Engineer: The target is a Kazal-like domain-containing protein from Neopterygii.

Target sequence: MANKTVLLFLLVIFTVDAKDKSGLYRKPSCDEMSAVQACPLNFAPVCGTDGNTYANECALCFHSQTTKTDILIMKEDSC

Starting nanobody, numbered sequentially: QVQLVESGGGLVQAGGSLRLACIASGRTSSIYGVAWFRQAPGKEREFVAAINWRDGSTYYGESVKGRFTISRDNAKNTVYLQMNRLKPEDTAVYFCAATLGPGGFIVNGPDFDFWGQGTQVTVSS

Backbone model:
């Protein structure tokens, strides 16, 4: 019964394909962020995987934490 | 909620000066920061300057640093952009924007931060 093995292999291929695309994205450096920290207002834009342009990485991290969503950086510039 | 209205735009010769105002009304006590952005036809929106509403810290885009000054008049709930030594490349519609949260700006998207209508600045050679 190789059908279950083929199905598992196909599922792995799909997850690898998704990870391959997200592997081009940078993980933001949010370790130093907390819910009480305030972001500076400098402009060093990043494009998040949620489709938003954040004015800087701190803004992305703040939004990620407050909404409980994982956001990676697709582009080191505006979307 | 907060409303923003820009004023002070117009036509000016290169080398001249202009002062923009961003007048805030409504729940202005909840504002964390105010920024100026500009957009020329066919170009992406460009950051100009920002001011922290609470502590007065200022931030400038590289293309305007040393020529433009952002300031706030607390009594009038107004943010000013003093633009000196204007160049034709400064020609754009200038927008002010406000954010209410300490997380700064999210520059695009349908339901974030408050924006004014924009004011045209035209710098002739």
């Amino acid at each position: 019964m190789a059908n279950k093995t083929v199905l598992l292999f196909l599922l792995v291929i799909f997850t690898v394909d998704a990870k391959d695309k997200s592997g081009l994205y940078r993980k933001p450096s949010c370790d130093e962020m907390s819910a009480v920290q305030a972001c500076p207002l400098n402009f060093a834009p990043v494009c998040g995987t949620d489709g938003n342009t954040y004015a800087n990485e701190c803004a992305l991290c703040f939004h990620s934490q407050t909404t409980k969503t994982d956001i990676l950086i697709m582009k080191e510039d505006s979307c | 909620q907060v409303q923003l209205v820009e004023s002070g735009g117009g036509l000016v010769q290169a080398g001249g000066s202009l002062r923009l105002a961003c007048i805030a009304s409504g729940r202005t006590s909840s504002i964390y920061g105010v920024a100026w952005f500009r957009q020329a036809p066919g170009k992406e929106r460009e950051f100009v300057a920002a001011i922290n509403w609470r502590d007065g810290s200022t931030y400038y885009g590289e293309s305007v640093k040393g020529r433009f000054t952002i300031s706030r008049d607390n009594a009038k709930n107004t943010v000013y952009l003093q633009m000196n030594r204007l160049k034709p490349e400064d020609t754009a519609v200038y927008f002010c924007a406000a954010t209410l949260g300490p997380g700064g700006f999210i520059v695009n998207g349908p339901d974030f931060d408050f924006w004014g209508q924009g004011t045209q600045v035209t710098v002739s050679s």

Analyst: All structures and outcomes here are computed predictions, assessed at the interface rather than measured.

Engineer: The first round pairs Ile51Ser with Asn52Leu in the binder's CDR2, where both original residues only graze target Leu41. What is the expected binding outcome?

Analyst: Much weaker binding is predicted. No reliable complex emerges. Such faint contacts don't explain the loss, though Ile51 may help support the nanobody's fold.

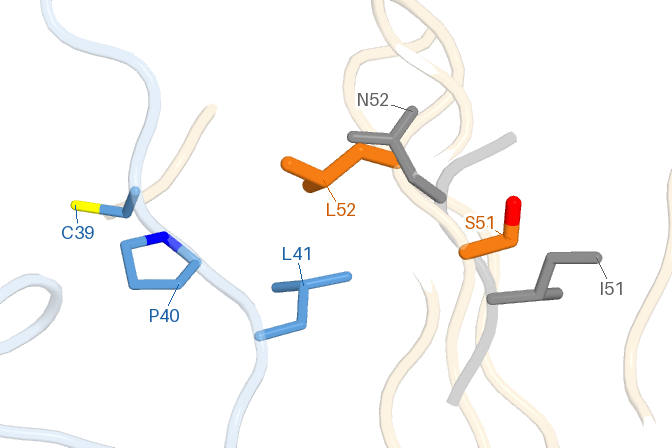
Ile51Ser and Asn52Leu near target Cys39, Pro40 and Leu41, with old side chains gray, new ones orange and target residues blue. Each close-up shows one of several predicted models, with close polar atoms joined by dashes; the text follows the consensus of the predictions, so the two can differ.

Engineer: Next are Asn52Ser and, in CDR3, Ile106Pro. Binder Ile106 rests against the target's Asn52, Tyr54 and His63. Does this improve or worsen binding?

Analyst: It is predicted to worsen it greatly. Ser52 still grazes Leu41, but Pro106 keeps only Tyr54. Binder Tyr32 loses its contact with Leu41 and its hydrogen bond to target Cys39, and binder Asn108 loses its bond to target Gly51. Proline may be too compact and constraining here, though the substitutions can't be separated.

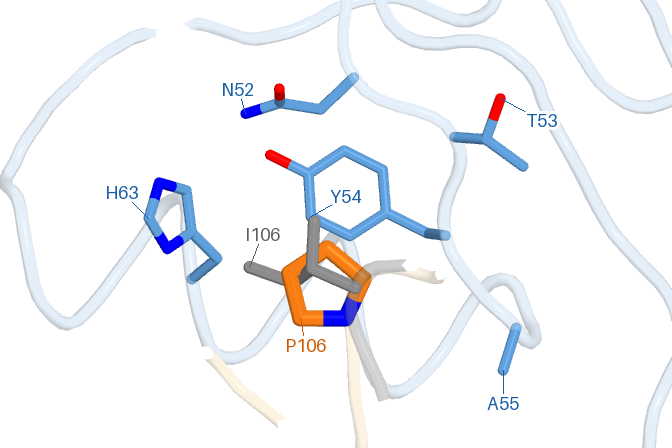
Ile106Pro with target Asn52, Tyr54 and His63.

Engineer: Take Pro102Tyr, Val107Asn and Asn108Leu in CDR3. Pro102 touches target Ala38 and Phe62 and bonds to Cys39, backbone to backbone. Val107 and Asn108 both touch and hydrogen-bond to target Thr53, and Asn108 also reaches Gly51 and Asn52. Is affinity gained or lost?

Analyst: Predicted affinity falls sharply, and the binder has no dependable placement. Added bulk at 102 or the exchanged polarity at 107 and 108 could be responsible.

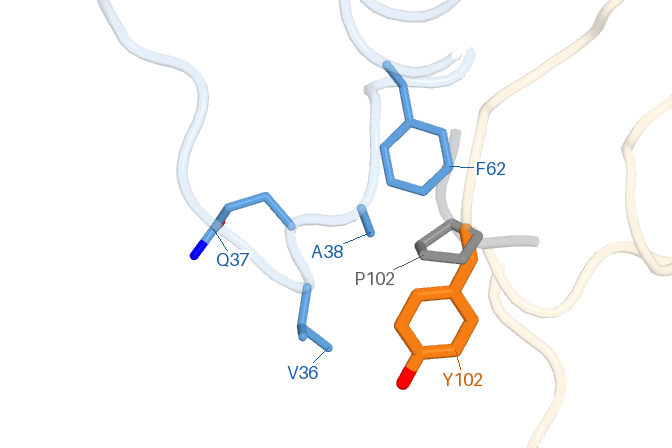
Pro102Tyr near target Gln37, Ala38 and Phe62.

Engineer: What should we expect from Val107Leu alone? The valine lies against target Thr53, and their backbones share a hydrogen bond.

Analyst: Diminished binding is expected. Leucine keeps both interactions and also reaches target Phe43, so the contacts don't explain the decline. An extra hydrophobic contact is no guarantee of a better design.

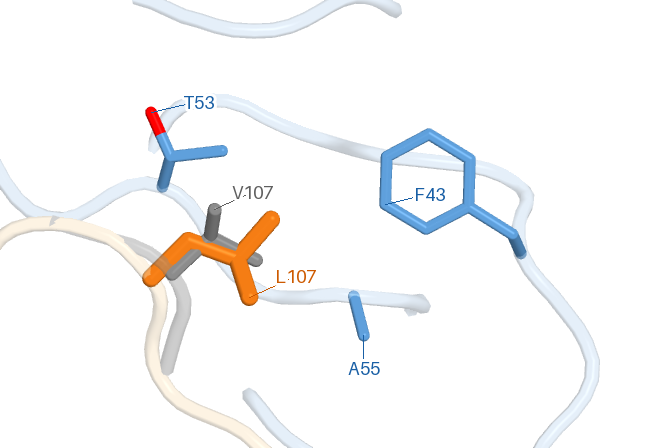
Val107Leu with target Phe43, Thr53 and Ala55.

Engineer: Do Gly101Pro and Ile106Thr help or hurt? In CDR3, Gly101 has no consistent target contact, while Ile106 meets target Asn52, Tyr54 and His63.

Analyst: They are predicted to hurt. Pro101 brushes target Gln37, and Thr106 loses His63. Binder Tyr32 and Phe112 gain contacts with target Cys39 and Thr66, respectively, but Pro102 leaves Ala38 and Asn108 loses its Gly51 bond. The smaller, polar threonine may cover this patch poorly, or Pro101 may reshape the loop.

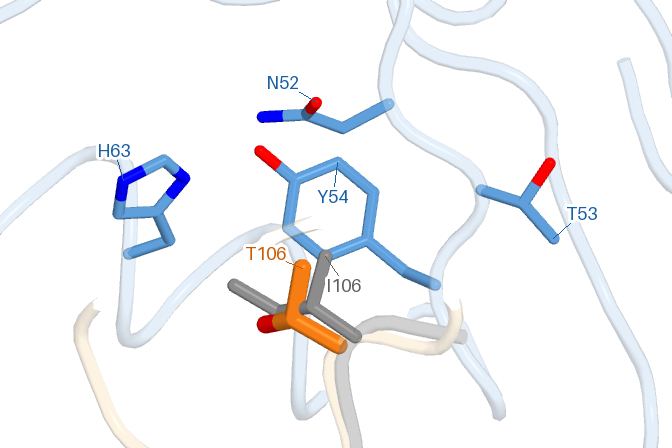
Ile106Thr with target Asn52, Tyr54 and His63.

Engineer: Does Pro102Asn gain or lose affinity? The proline touches target Ala38 and Phe62 and makes the backbone bond with Cys39.

Analyst: It gains predicted affinity and becomes the incumbent. Asn102 keeps Ala38 and the Cys39 bond but gives up Phe62. Binder Asn108 lets go of target Gly51 and Asn52 and now bonds to Thr53 through its own backbone. Binder Pro110 settles against target Asn52, while binder Asp111 nears the similarly charged target Asp50. The benefit may come from this resettling of CDR3.

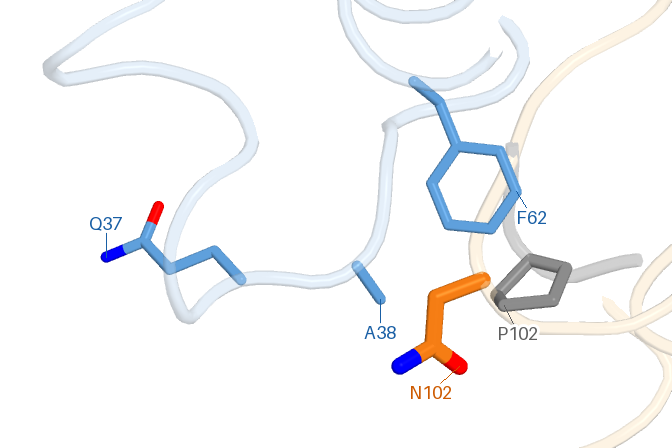
Pro102Asn with target Gln37, Ala38 and Phe62.

Engineer: What is expected of Tyr32Gln, Tyr59Lys and Phe112Tyr? Tyr32, in CDR1, contacts target Ala38, Cys39 and Leu41 and hydrogen-bonds to the Cys39 backbone. Tyr59, in CDR2, lies against target Leu41 and Asn42. Phe112, in CDR3, skims target Asn52.

Analyst: Far poorer binding is predicted, with no trustworthy complex. Two aromatic rings around Leu41 give way to flexible polar chains, which plausibly shield it less well.

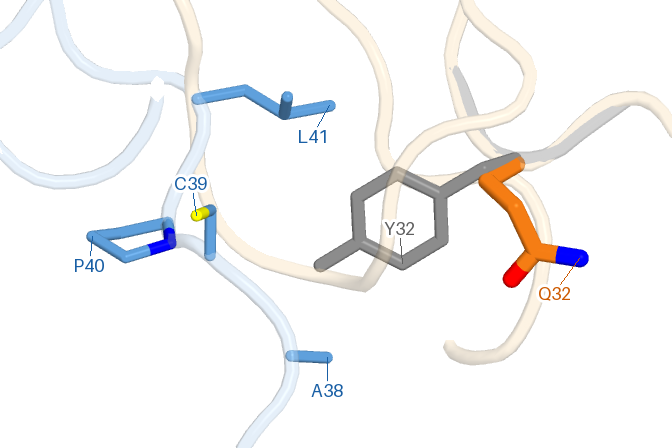
Tyr32Gln laid onto the earlier pose, with target Ala38, Cys39 and Leu41.

Engineer: Do Tyr59Asp, Gly109Ile and Pro110Ile improve or worsen things? Tyr59 meets target Leu41 and Asn42. In CDR3, Gly109 grazes target Gly51 and Asn52, and Pro110 rests on the latter.

Analyst: The prediction is much worse, and the docking is uncertain. Aspartate would put a charge beside hydrophobic Leu41, and the isoleucines might disrupt a bend shaped by glycine and proline.

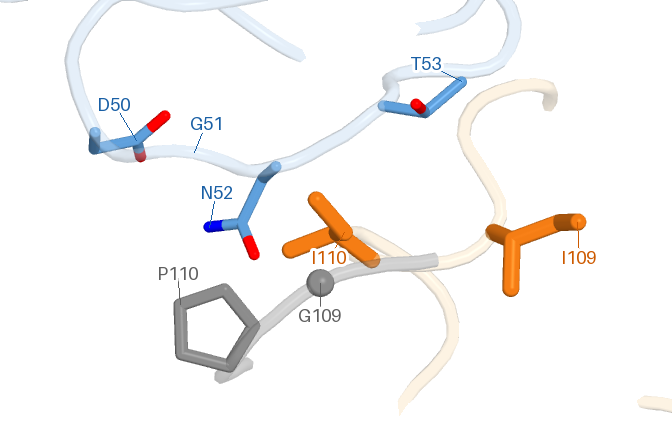
Gly109Ile and Pro110Ile laid onto the earlier pose, with target Gly51, Asn52 and Thr53.

Engineer: How does affinity change with Ile51Glu, Tyr59Phe and Gly103Met? Ile51 skims target Leu41, and Tyr59 contacts Leu41 and Asn42. Gly103, in CDR3, lightly touches target Cys39, Leu41 and Phe62.

Analyst: Modelled affinity drops steeply, without a convincing complex. Phenylalanine keeps the ring, so I suspect more the charge at 51 or the bulk at 103, though neither is isolated.

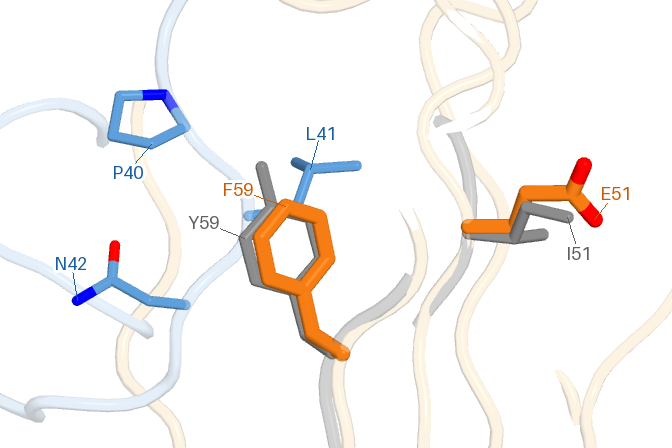
Tyr59Phe and Ile51Glu laid onto the earlier pose, with target Pro40, Leu41 and Asn42.

Engineer: What is the outlook for Asp55Gly, Asn102Pro and Val107Leu? Asp55, in CDR2, has no lasting target contact. Asn102 touches target Ala38 and bonds to Cys39. Val107 touches target Thr53 and Ala55 and bonds to Thr53.

Analyst: Greatly diminished binding is expected, with no reliable placement. This undoes the favorable Pro102Asn and repeats a substitution that hurt alone. Gly55 might also loosen CDR2.

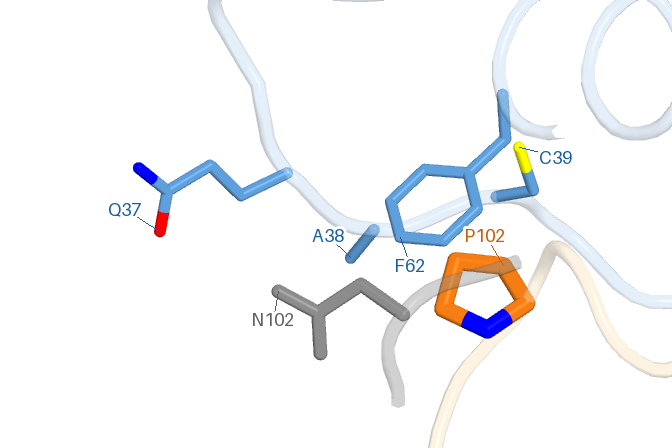
Asn102Pro near target Ala38, Cys39 and Phe62.

Engineer: Is Asn102Pro with Gly103Ala better or worse? Asn102 has its Ala38 contact and Cys39 bond, and Gly103 brushes target Cys39, Leu41 and Phe62.

Analyst: Far worse in the prediction, which finds no credible complex. The starting design docks with Pro102, so suspicion falls on Ala103. Even a methyl group may crowd this spot, or the backbone may need glycine's freedom.

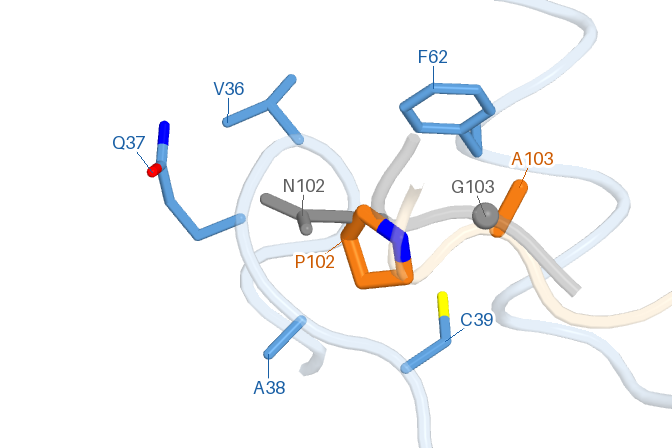
Asn102Pro and Gly103Ala near target Ala38, Cys39 and Phe62.

Engineer: Do Asn108His and Asp111Leu, both in CDR3, gain or lose affinity? Asn108 shares a backbone bond with target Thr53. Asp111 sits near target Asp50, touches Asn52 and His63, and hydrogen-bonds to that asparagine.

Analyst: They lose a great deal of predicted affinity. His108 only skims target Asn52 and Thr53, Leu111 has no stable contact, and Pro110 leaves Asn52, although Asn102 gains Phe62. The lost hydrogen bonds probably outweigh any relief from charge repulsion.

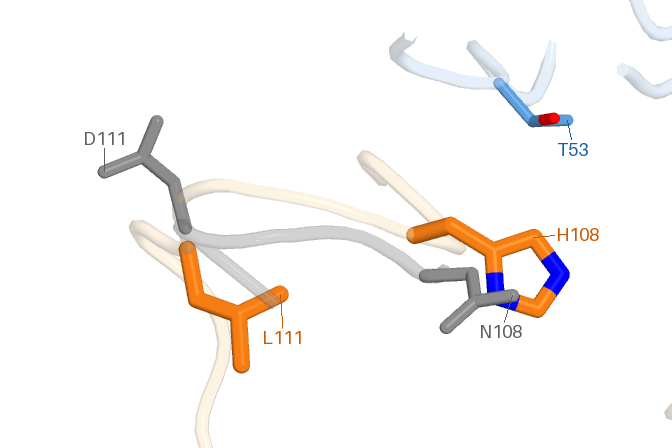
Asn108His and Asp111Leu near target Thr53, with the old binder laid onto the new pose.

Engineer: What do you expect from Tyr32Ile and Gly104Ala? Tyr32 covers target Ala38, Cys39 and Leu41 and bonds to Cys39. Gly104, in CDR3, grazes target Cys39, Leu41 and Ala59.

Analyst: Much weaker binding is predicted, and no pose is dependable. Isoleucine lacks tyrosine's ring and hydroxyl, and alanine may crowd the loop's close approach to the target.

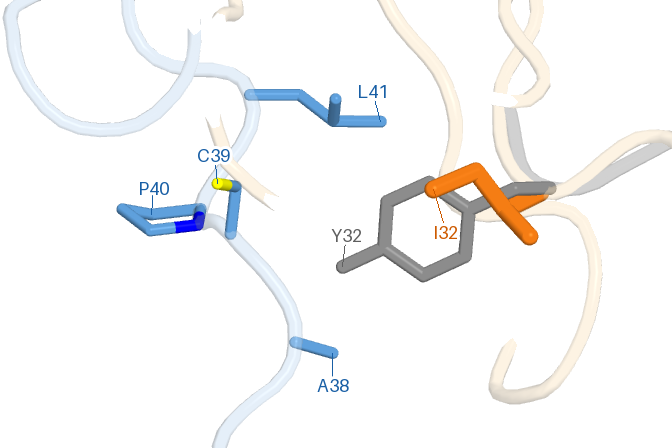
Tyr32Ile laid onto the earlier pose, with target Ala38, Cys39 and Leu41.

Engineer: Do Gly33Ala in CDR1 and Gly103Pro improve or worsen binding? Both glycines lightly touch target Leu41, and Gly103 also brushes Cys39 and Phe62.

Analyst: They are predicted to worsen it severely, leaving the docking unresolved. Methionine, alanine and proline at 103 all accompany large losses, which suggests a need for glycine, though each comes with other substitutions.

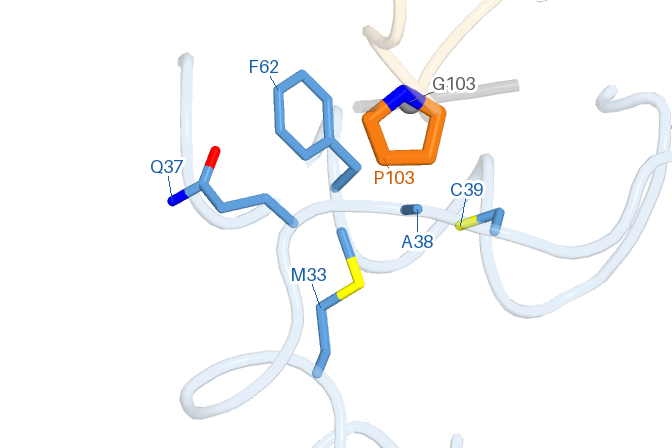
Gly103Pro near target Ala38, Cys39 and Phe62.

Engineer: How does affinity respond to Asn102Leu and Phe112Ser? Asn102 touches target Ala38 and bonds to Cys39, while Phe112 skims target Asn52.

Analyst: Predicted affinity rises, making this the incumbent. Leu102 keeps both interactions and recovers Phe62, a suitable hydrophobic partner. Ser112 still only skims Asn52, but neighboring Asp111 gains a hydrogen bond to target His63. Either substitution could supply the benefit.

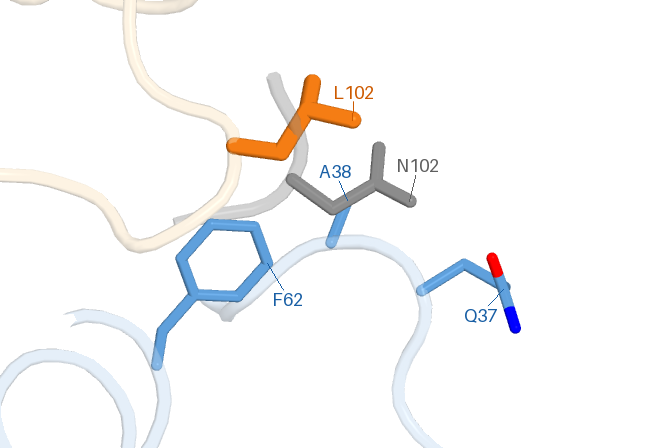
Asn102Leu with target Gln37, Ala38 and Phe62.

Engineer: What is expected of Leu102Pro, Val107Leu and Asn108Ser? Leu102 touches target Ala38 and Phe62 and bonds to Cys39. Val107 touches target Thr53 and Ala55, and both it and Asn108 make backbone bonds with Thr53.

Analyst: Binding is predicted to improve, so all three enter the incumbent. Pro102 preserves leucine's contacts, Leu107 adds target Phe43, and Ser108 adds a hydrogen bond to Thr53. Binder Phe105 also comes against target Ala55, and Pro110 against target Gly51. Since Val107Leu hurts alone in the starting design, its value may depend on the serines at 108 and 112.

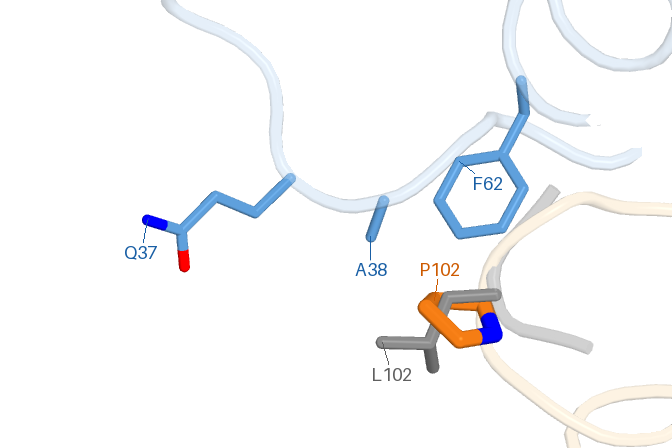
Leu102Pro with target Gln37, Ala38 and Phe62.

Engineer: Do Ile106Thr and Ser112Leu help or hurt? Ile106 lies against target Asn52, Tyr54 and His63, and Ser112 grazes that asparagine.

Analyst: They hurt predicted binding badly. Thr106 retains only Tyr54, and Leu112 makes no steady contact. Binder Phe105 and Leu107 lose their packing against target Ala55. Tyr59 gains target Pro40 but loses a hydrogen bond to Leu41, while Ser108 gains one to the Thr53 backbone. Every replacement at 106 loses His63, suggesting that isoleucine's reach matters.

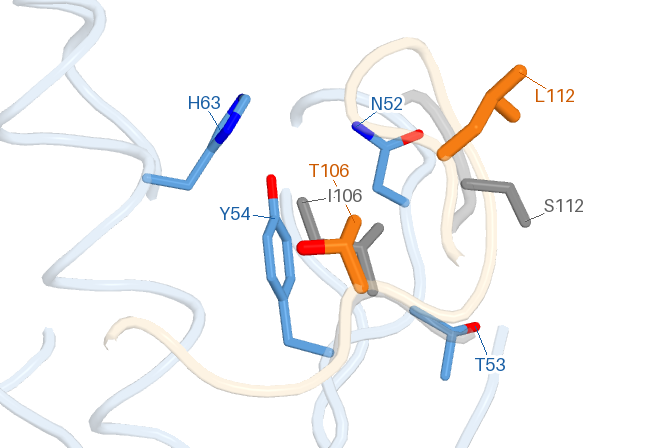
Ile106Thr and Ser112Leu, with target Asn52, Tyr54 and His63.

Engineer: Which design is best overall?

Analyst: The incumbent from round sixteen, which differs from the start by Val107Leu, Asn108Ser and Phe112Ser. It is predicted to bind far better than the starting design, with a confidently modelled interface.

Final sequence: QVQLVESGGGLVQAGGSLRLACIASGRTSSIYGVAWFRQAPGKEREFVAAINWRDGSTYYGESVKGRFTISRDNAKNTVYLQMNRLKPEDTAVYFCAATLGPGGFILSGPDSDFWGQGTQVTVSS

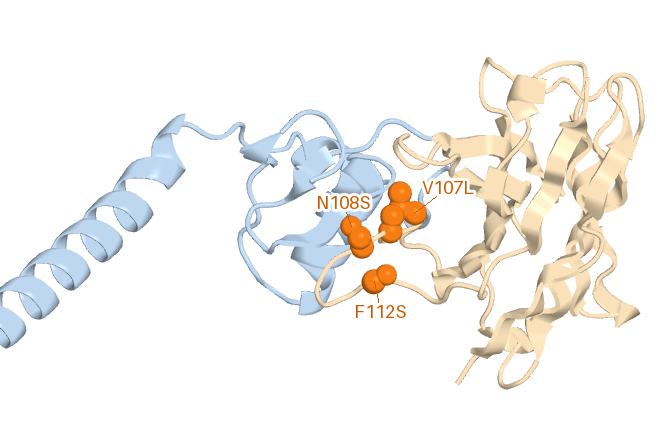
The final complex, with the target pale blue, the binder pale orange and side chains that differ from the start as orange spheres.

Engineer: What does this target want from a binder?

Analyst: The predictions favor a CDR3 that makes backbone hydrogen bonds with target Cys39, Thr53 and Ala55, through binder positions 102, 105, 107 and 108. Hydrophobic side chains surround those bonds: proline or leucine at 102 against Ala38 and Phe62, though asparagine also serves, Phe105 against Leu41, and Ile106 against Tyr54 and His63. Binder Tyr32 and Tyr59 flank target Leu41, while framework Phe37 and Phe47 meet target Phe43. Leu107 joins them, but is favored only alongside Ser108 and Ser112.

On the polar side, the predictions favor Ser108 bonding to target Thr53, Pro110 against target Gly51 and Asn52, and Asp111 bonding to target Asn52 and His63 despite nearby Asp50. They argue against shrinking Ile106, removing the tyrosine rings, making Ile51 polar or Asp111 hydrophobic, and replacing the glycines at 103, 104 and 109. Those cautions rest on combined substitutions, so the blame at any single position remains an inference.